The target was a DUF4286 family protein from Rufibacter.

Target sequence: MILFNETVSIDNTVAAEWLQWMQETHIPAVMATTYFLNFQIAKVMEEEETGGSTYAIQYYARHMDDLLEYHREHDQDMQARMQAKYPGQYVAFRTVLEVVEKSDKQ

Starting binder sequence: MSRRRRRREGSRRVRVEIPVPVTMPVGGSGRLSRVLITVTINQLAPDDPDDVAWYLLQLRKALRAQGVVEEDVEEVLRRVLEALQ

Computed backbone of the complex, before any changes:
Amino acid sequence: MILFNETVSIDNTVAAEWLQWMQETHIPAVMATTYFLNFQIAKVMEEEETGGSTYAIQYYARHMDDLLEYHREHDQDMQARMQAKYPGQYVAFRTVLEVVEKSDKQ
Amino acid sequence: MSRRRRRREGSRRVRVEIPVPVTMPVGGSGRLSRVLITVTINQLAPDDPDDVAWYLLQLRKALRAQGVVEEDVEEVLRRVLEALQ
């Protein structure tokens, strides 16, 4: 299983609107591509005030081939959607991880 | 500390997209691993020092929050600045 992690720092003046758009529009559109099994979005807890808020958005793909196809077919459009709606208002970095272990137990 | 000022109209803007290898914790154990990250900044105004400073400040904070080791945090920032030349 492959974890596609996006860490986004979003300008505080739009962070609440951005988060709502992420939950109601952007993440559902990514999930509708069917390349990911599930997702989570979490706010990074931070002590320093910088005018931005940081979120980790994590998508889980069954195989690396699914993520590669998502990048080929959808990723540019999905990035363009966020860039068009929030121009100059965020910075992001992405990581791709192999999931070695994940607990189902709560 | 810093509030972002309104960006100046008419400034040249660039997109930064760079891969950088970093050491950071991964998985539930928090064990450090060498991973490749891809940094993306859309519409950075390289001729506007306040705009550049805002992006670097956010990026530094976000990298530290994910546990990226300090020498790699500084390397990411250096590579972003280098890409603006």
């Amino acid at each position: 299983m492959i974890l596609f992690n996006e860490t986004v720092s979003i300008d505080n003046t739009v962070a609440a609107e951005w988060l709502q758009w992420m939950q109601e529009t952007h993440i559902p559109a990514v999930m509708a591509t069917t390349y990911f099994l599930n997702f989570q979005i979490a706010k990074v807890m931070e002590e320093e005030e910088t005018g931005g808020s940081t979120y980790a958005i994590q998508y889980y793909a069954r195989h690396m081939d699914d993520l590669l196809e998502y990048h080929r077919e959808h990723d540019q459009d999905m990035q363009a959607r966020m860039q068009a709606k929030y121009p100059g208002q965020y910075v992001a970095f992405r990581t791709v991880l192999e999931v070695v272990e994940k607990s189902d137990k709560q | 500390m810093s509030r972002r000022r309104r960006r100046r109209e008419g400034s040249r803007r660039v997109r930064v997209e760079i891969p950088v290898p970093v050491t950071m914790p991964v998985g539930g154990s928090g064990r450090l691993s060498r991973v490749l990250i891809t940094v993306t900044i859309n519409q950075l105004a390289p001729d506007d020092p306040d705009d550049v400073a805002w992006y670097l400040l956010q990026l530094r904070k976000a990298l530290r929050a994910q546990g990226v080791v300090e020498e790699d945090v500084e390397e990411v920032l250096r590579r972003v600045l280098e890409a603006l030349q």

All structures and effects on binding described here were computed, and none was measured.

## Variant 1: Q58I

Q58I, in the binder's first helix, ranked far worse than the starting sequence. The glutamine had hydrogen-bonded to target S9, T50 and the backbone of T50 and G52. Isoleucine's side chain cannot make such bonds, which probably explained why no reliable complex was predicted.

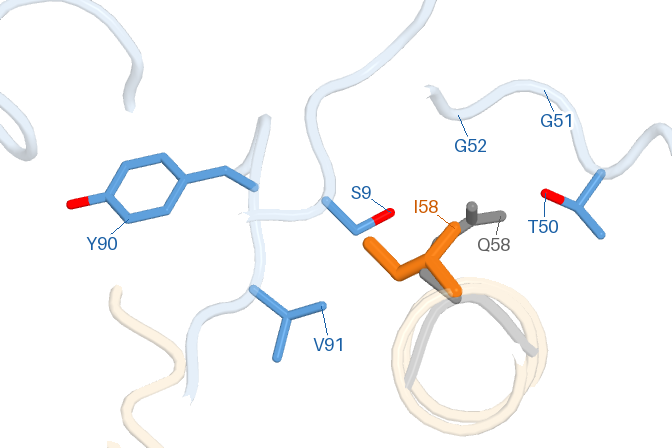
Q58I laid onto the parent's pose near target S9, T50 and G52, with the old side chain gray, the new one orange and target residues blue. Each close-up shows one of several predicted models, with close polar atoms joined by dashes; the text follows the consensus of the predictions, so the two can differ.

## Variant 2: T40D and N42P

T40D, in the binder's second strand, and N42P, in the following loop, together ranked far lower. T40 had paired backbone to backbone with target A92, and N42 had rested against target Q83. The model found no convincing pose, and either mutation could have been responsible.

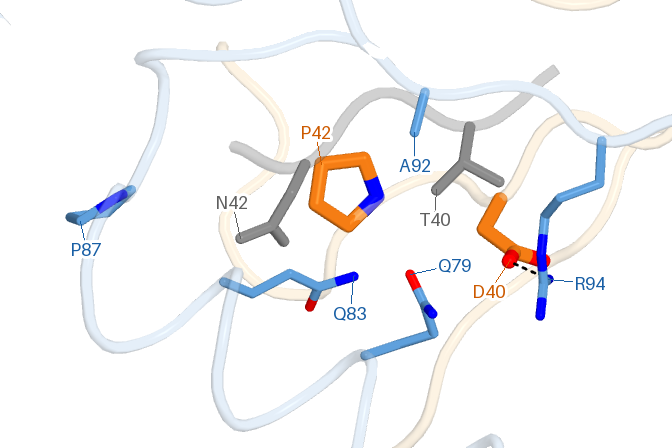
T40D and N42P with target Q79, Q83, A92 and R94.

## Variant 3: T40D

T40D alone was also far less likely to bind, by the model, and its placement was again uncertain. The proline was therefore not needed for the previous drop. Aspartate suits strands poorly compared with the β-branched threonine, and may have destabilized the pairing with target A92.

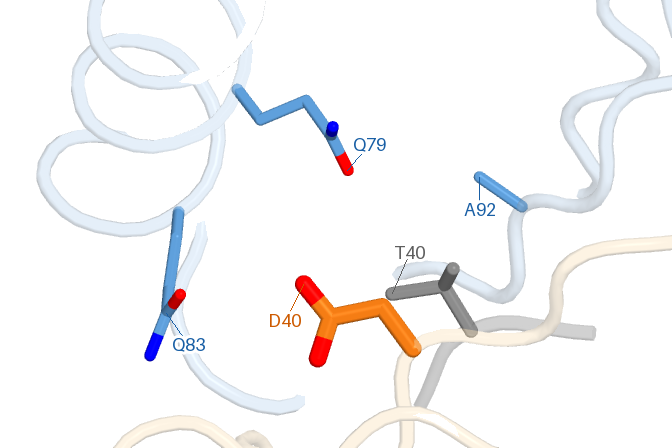
T40D with target Q79, Q83 and A92.

## Variant 4: T40I and N42D

T40I with N42D ranked better and became the parent sequence. I40 kept the backbone bond to target A92 and added packing against target R94, while D42 still lay against Q83. Binder R7 also reached target G88. Isoleucine plausibly combined a preference for strands with more nonpolar surface, but neither mutation was isolated.

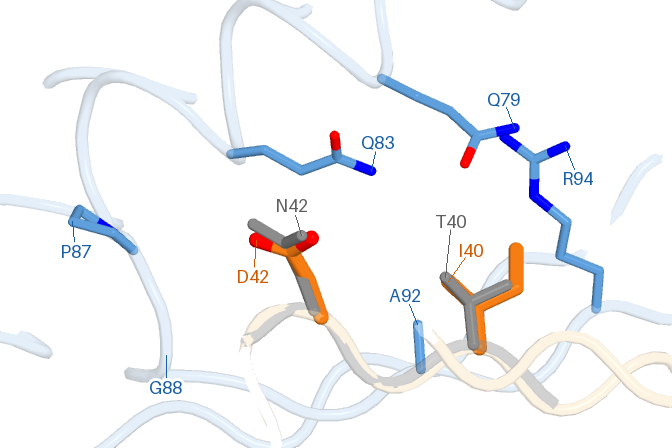
T40I and N42D with target Q83, G88, A92 and R94.

## Variant 5: I37Y and Q58F

The pair of I37Y, in the second strand, and Q58F was computed to be highly unfavorable. I37 had packed against target F93 and T95, and Q58 had hydrogen-bonded to target T50 and G52. No dependable pose emerged. Removing the glutamine's amide was a likely cause, as in variant 1, although the tyrosine could have contributed.

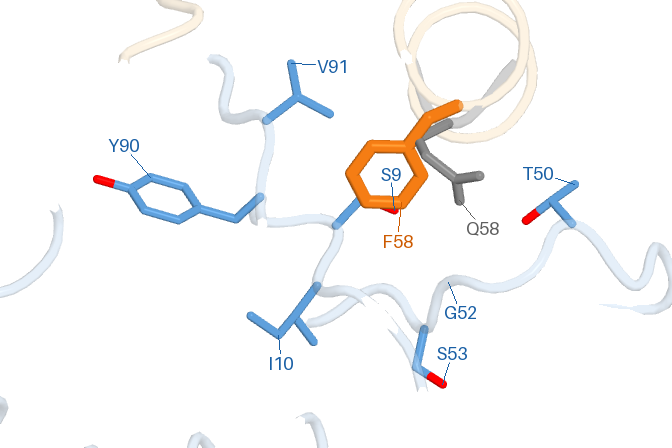
Q58F laid onto the parent's pose near target S9, T50, G52 and V91.

## Variant 6: I37F and Q43M

Combining I37F with the loop mutation Q43M ranked far below the parent sequence. I37 had covered target F93 and T95, and Q43 had touched target P87 and G88. The variant could not be placed with confidence, leaving no new contacts to show which mutation mattered.

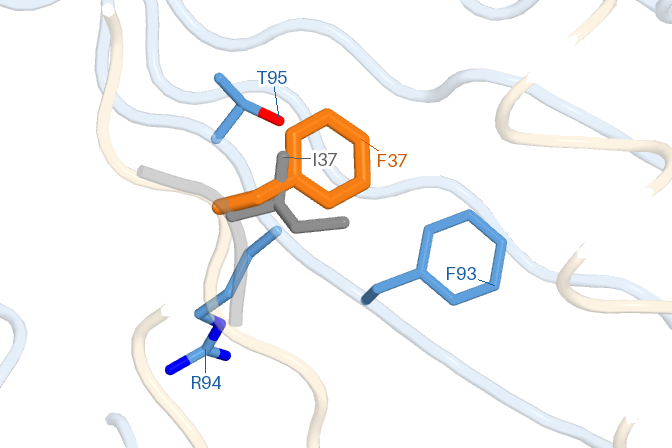
I37F with target F93, R94 and T95.

## Variant 7: Y55H

Y55H, in the first helix, ranked far higher and was carried forward. Like tyrosine, histidine packed against target G88 and hydrogen-bonded to its backbone, but it also reached target V91. Binder Q58 gained packing on V91 and binder Q66 a hydrogen bond to target T7, while binder R4, R7 and V35 lost contacts. The smaller ring may have let the helix settle better against the target's sheet.

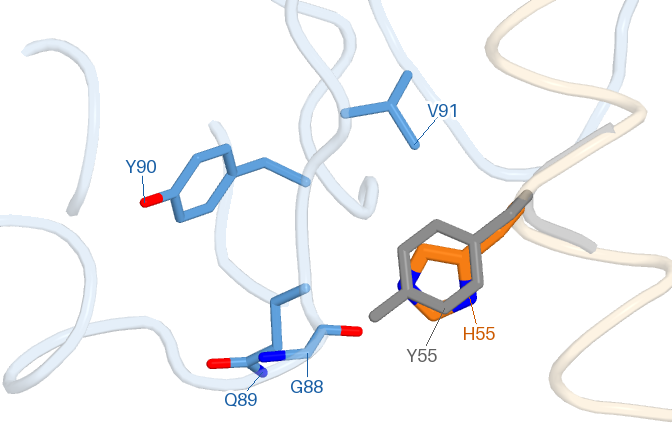
Y55H with target G88, Q89, Y90 and V91.

## Variant 8: L57E

The helix mutation L57E ranked worse than the new parent sequence. Glutamate packed on target T50 as leucine had, and binder D42 gained a hydrogen bond to the target's G88 backbone, so the contacts did not explain the decline. One possibility was repulsion from the target's acidic loop, which includes E46 and E48.

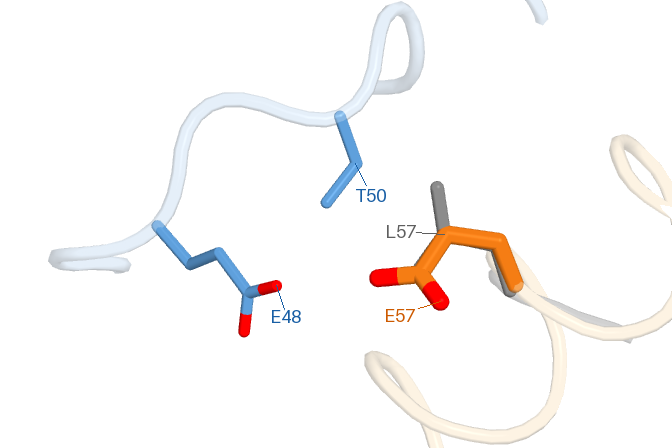
L57E with target E48 and T50.

## Variant 9: I40R

I40R was computed to be unfavorable. Arginine preserved the backbone pairing with target A92 and packed against Q79, A92 and R94, but brought its positive charge close to that of R94. Binder R15 lost its hydrogen bond to target Q79, and binder H55 lost contact with target G88. Repulsion and these losses probably outweighed the added packing.

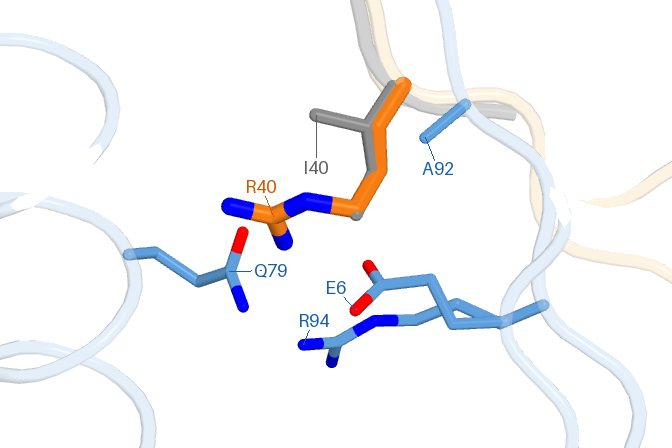
I40R with target Q79, A92 and R94.

## Variant 10: W54L and L63V

With W54L and L63V, both in the first helix, the design was much less likely to bind, by the model. W54 had lain against target D11 and Q89, and L63 against target F93. No trustworthy pose remained. Shrinking both side chains may have removed too much packing, though their effects could not be separated.

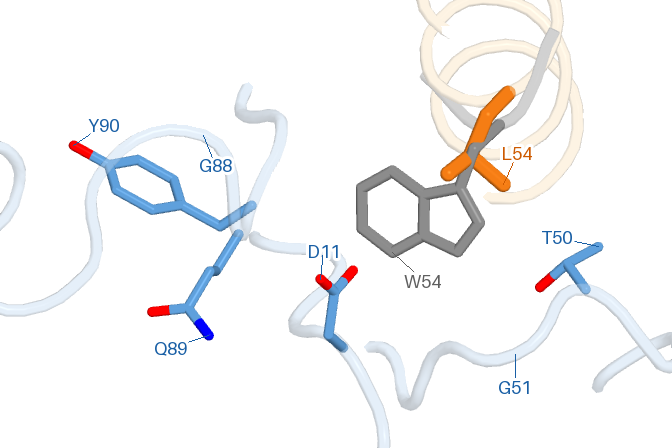
W54L with target D11, G88 and Q89.

## Variant 11: Q66N

Q66N, further along the helix, ranked about level with the parent sequence and was not kept. Asparagine retained the hydrogen bond to target T7 and the packing on F93, giving up only the packing on T7. The shorter amide appeared to serve about equally well.

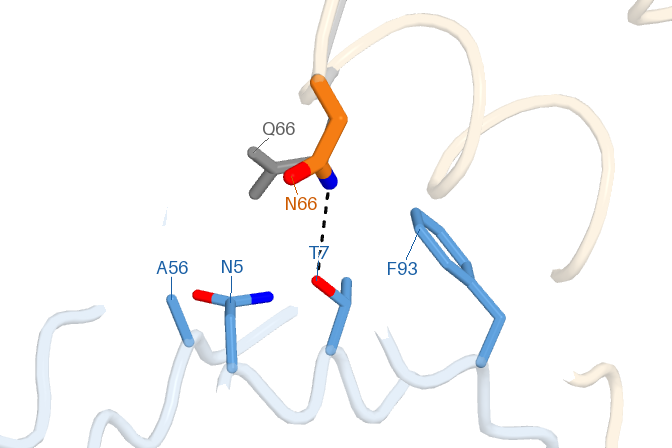
Q66N with target T7 and F93.

## Variant 12: L63R

L63R ranked far worse. Arginine still touched target F93, but the binder shifted. Binder I37 lost F93, and binder Q58 lost hydrogen bonds to target S9 and T50, despite new packing by V39, I40 and Q58. A long, charged side chain seemed poorly suited to the nonpolar cluster around F93.

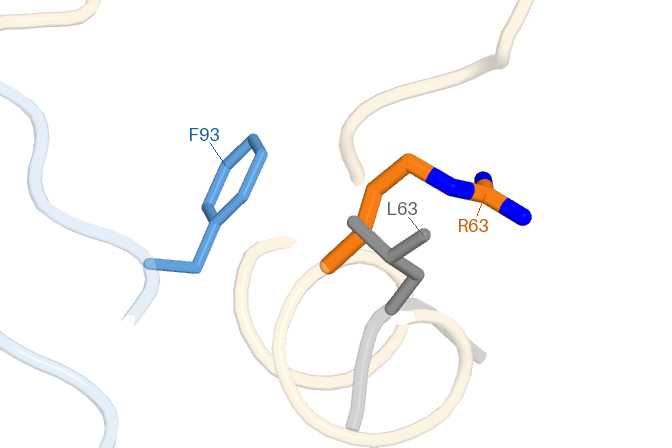
L63R with target F93.

## Variant 13: I37F

I37F on its own left the ranking essentially unchanged, and the parent sequence stayed. Phenylalanine kept the contact with target F93 and added T95, where binder L36 gained a backbone hydrogen bond. Losses at binder H55 and Q58 may have offset these gains. This tolerance pointed toward Q43M as the problem in variant 6, although the parent had since changed.

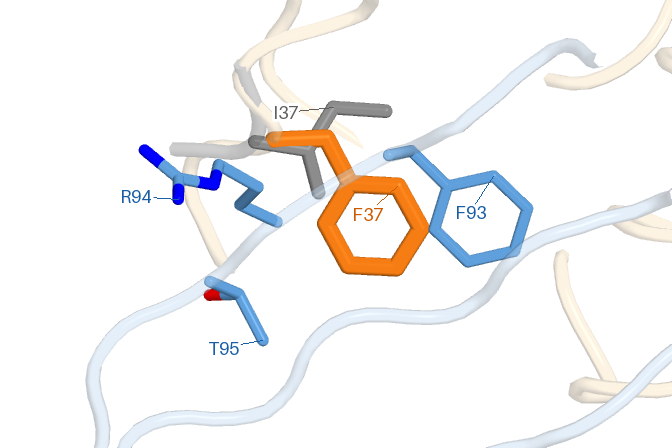
I37F with target F93, R94 and T95.

## Variant 14: I40V and H55P

Together, I40V and H55P ranked much lower. Valine reproduced isoleucine's contacts with target A92 and R94. Proline lacked histidine's contacts with target G88 and only grazed V91, which binder Q58 also lost. Since proline tends to distort helices, it was the likelier cause, though it was not tested alone.

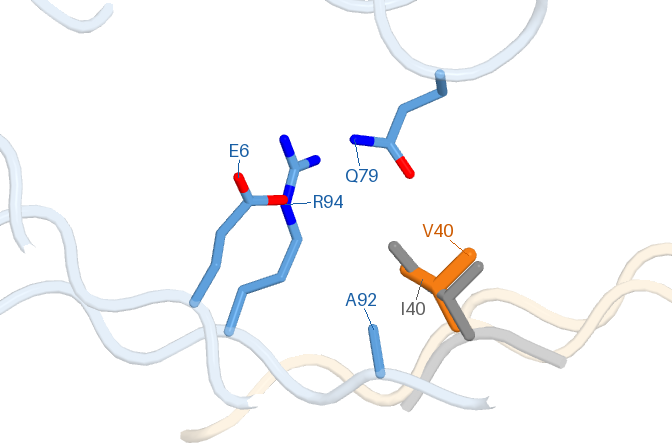
I40V with target Q79, A92 and R94.

## Variant 15: L59F and Q66F

The helix mutations L59F and Q66F were computed to be strongly unfavorable as a pair. L59 had only brushed target V91 and F93, whereas F59 packed on both and on A92. F66 contacted target T7, V44, A56 and F93 but could not hydrogen-bond to T7. Binder H55 lost packing on target G88, and binder Q58 lost its contacts with target S9 and V91. The bulky rings may have displaced the helix.

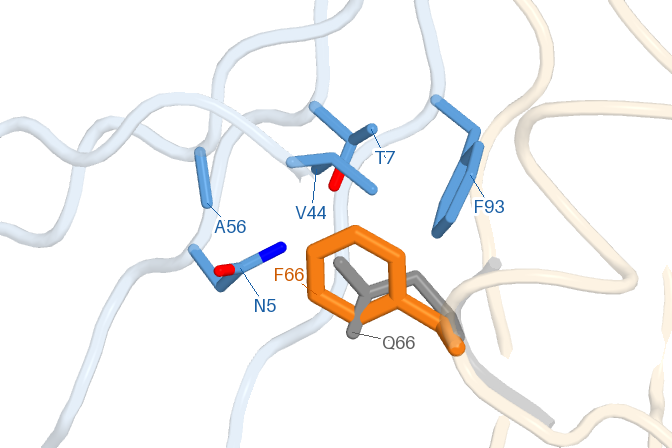
Q66F with target T7, V44, A56 and F93.

## Variant 16: L57W and L59G

L57W plus L59G ranked far worse. Tryptophan, like leucine, packed on target T50, while glycine hardly reached target F93 and no longer brushed V91. Binder H55 lost packing on target G88, and binder Q66 on F93. Glycine may have loosened the helix, but an effect of the tryptophan could not be excluded.

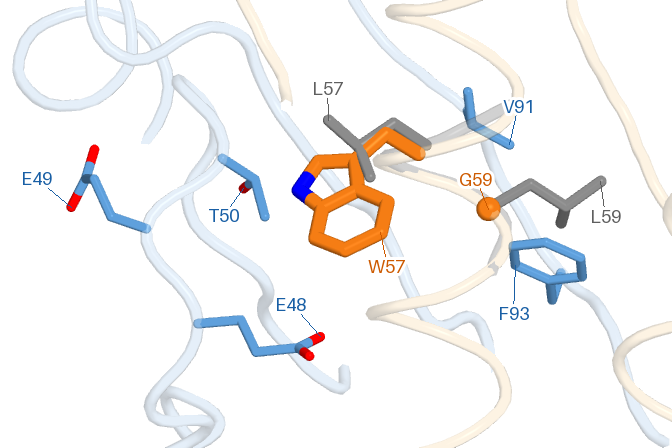
L57W and L59G with target T50, V91 and F93.

## Variant 17: L59V

L59V ranked better and replaced the parent sequence. Valine packed against target F93, which leucine had only skimmed. Binder I37 gained target T95, V39 gained F93, and D42 hydrogen-bonded to the target's G88 backbone. Binder H55 lost its G88 contacts, and Q43 lost target P87. A compact nonpolar side chain apparently let helix and strand close around F93.

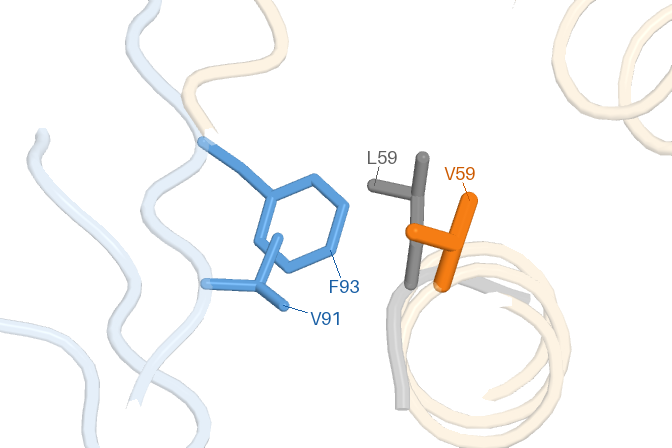
L59V with target V91 and F93.

## What the predictions favored

Variant 17 was the best design overall. It carried T40I, N42D, Y55H and L59V, ranked far above the start and had a confidently predicted interface.

Final binder sequence: MSRRRRRREGSRRVRVEIPVPVTMPVGGSGRLSRVLITVIIDQLAPDDPDDVAWHLLQVRKALRAQGVVEEDVEEVLRRVLEALQ

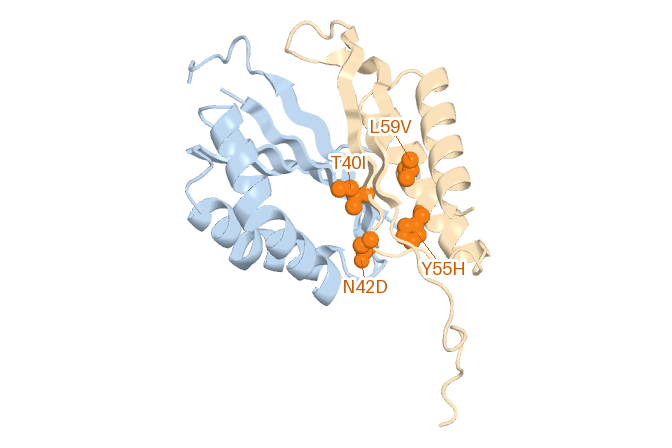
The final complex, with the target pale blue, the binder pale orange and the mutated side chains as orange spheres.

The predictions favored a binder strand paired with the target's sheet, T38 to target R94 and I40 to target A92, with a β-branched residue at position 40. They also favored nonpolar side chains around target F93, supplied by binder I37, V39, V59, A62 and L63, with I41 on target V91. Position 37 tolerated phenylalanine, while position 59 did best with valine.

The target's acidic loop was met by polar groups. Binder Q58 hydrogen-bonded to target T50, and binder K61 formed a salt bridge with target E46, while L57 packed on T50. Histidine outranked tyrosine at binder position 55, and either amide suited position 66. Binder W54, against target D11 and Q89, and binder D42, against target Q83, G88 and Y90, also supported the interface.

The model disfavored a nonpolar residue at binder position 58, aspartate or arginine at 40, glutamate at 57 and arginine at 63. Proline, glycine and added aromatic bulk in the helix were also suspect, though they appeared only in paired mutations.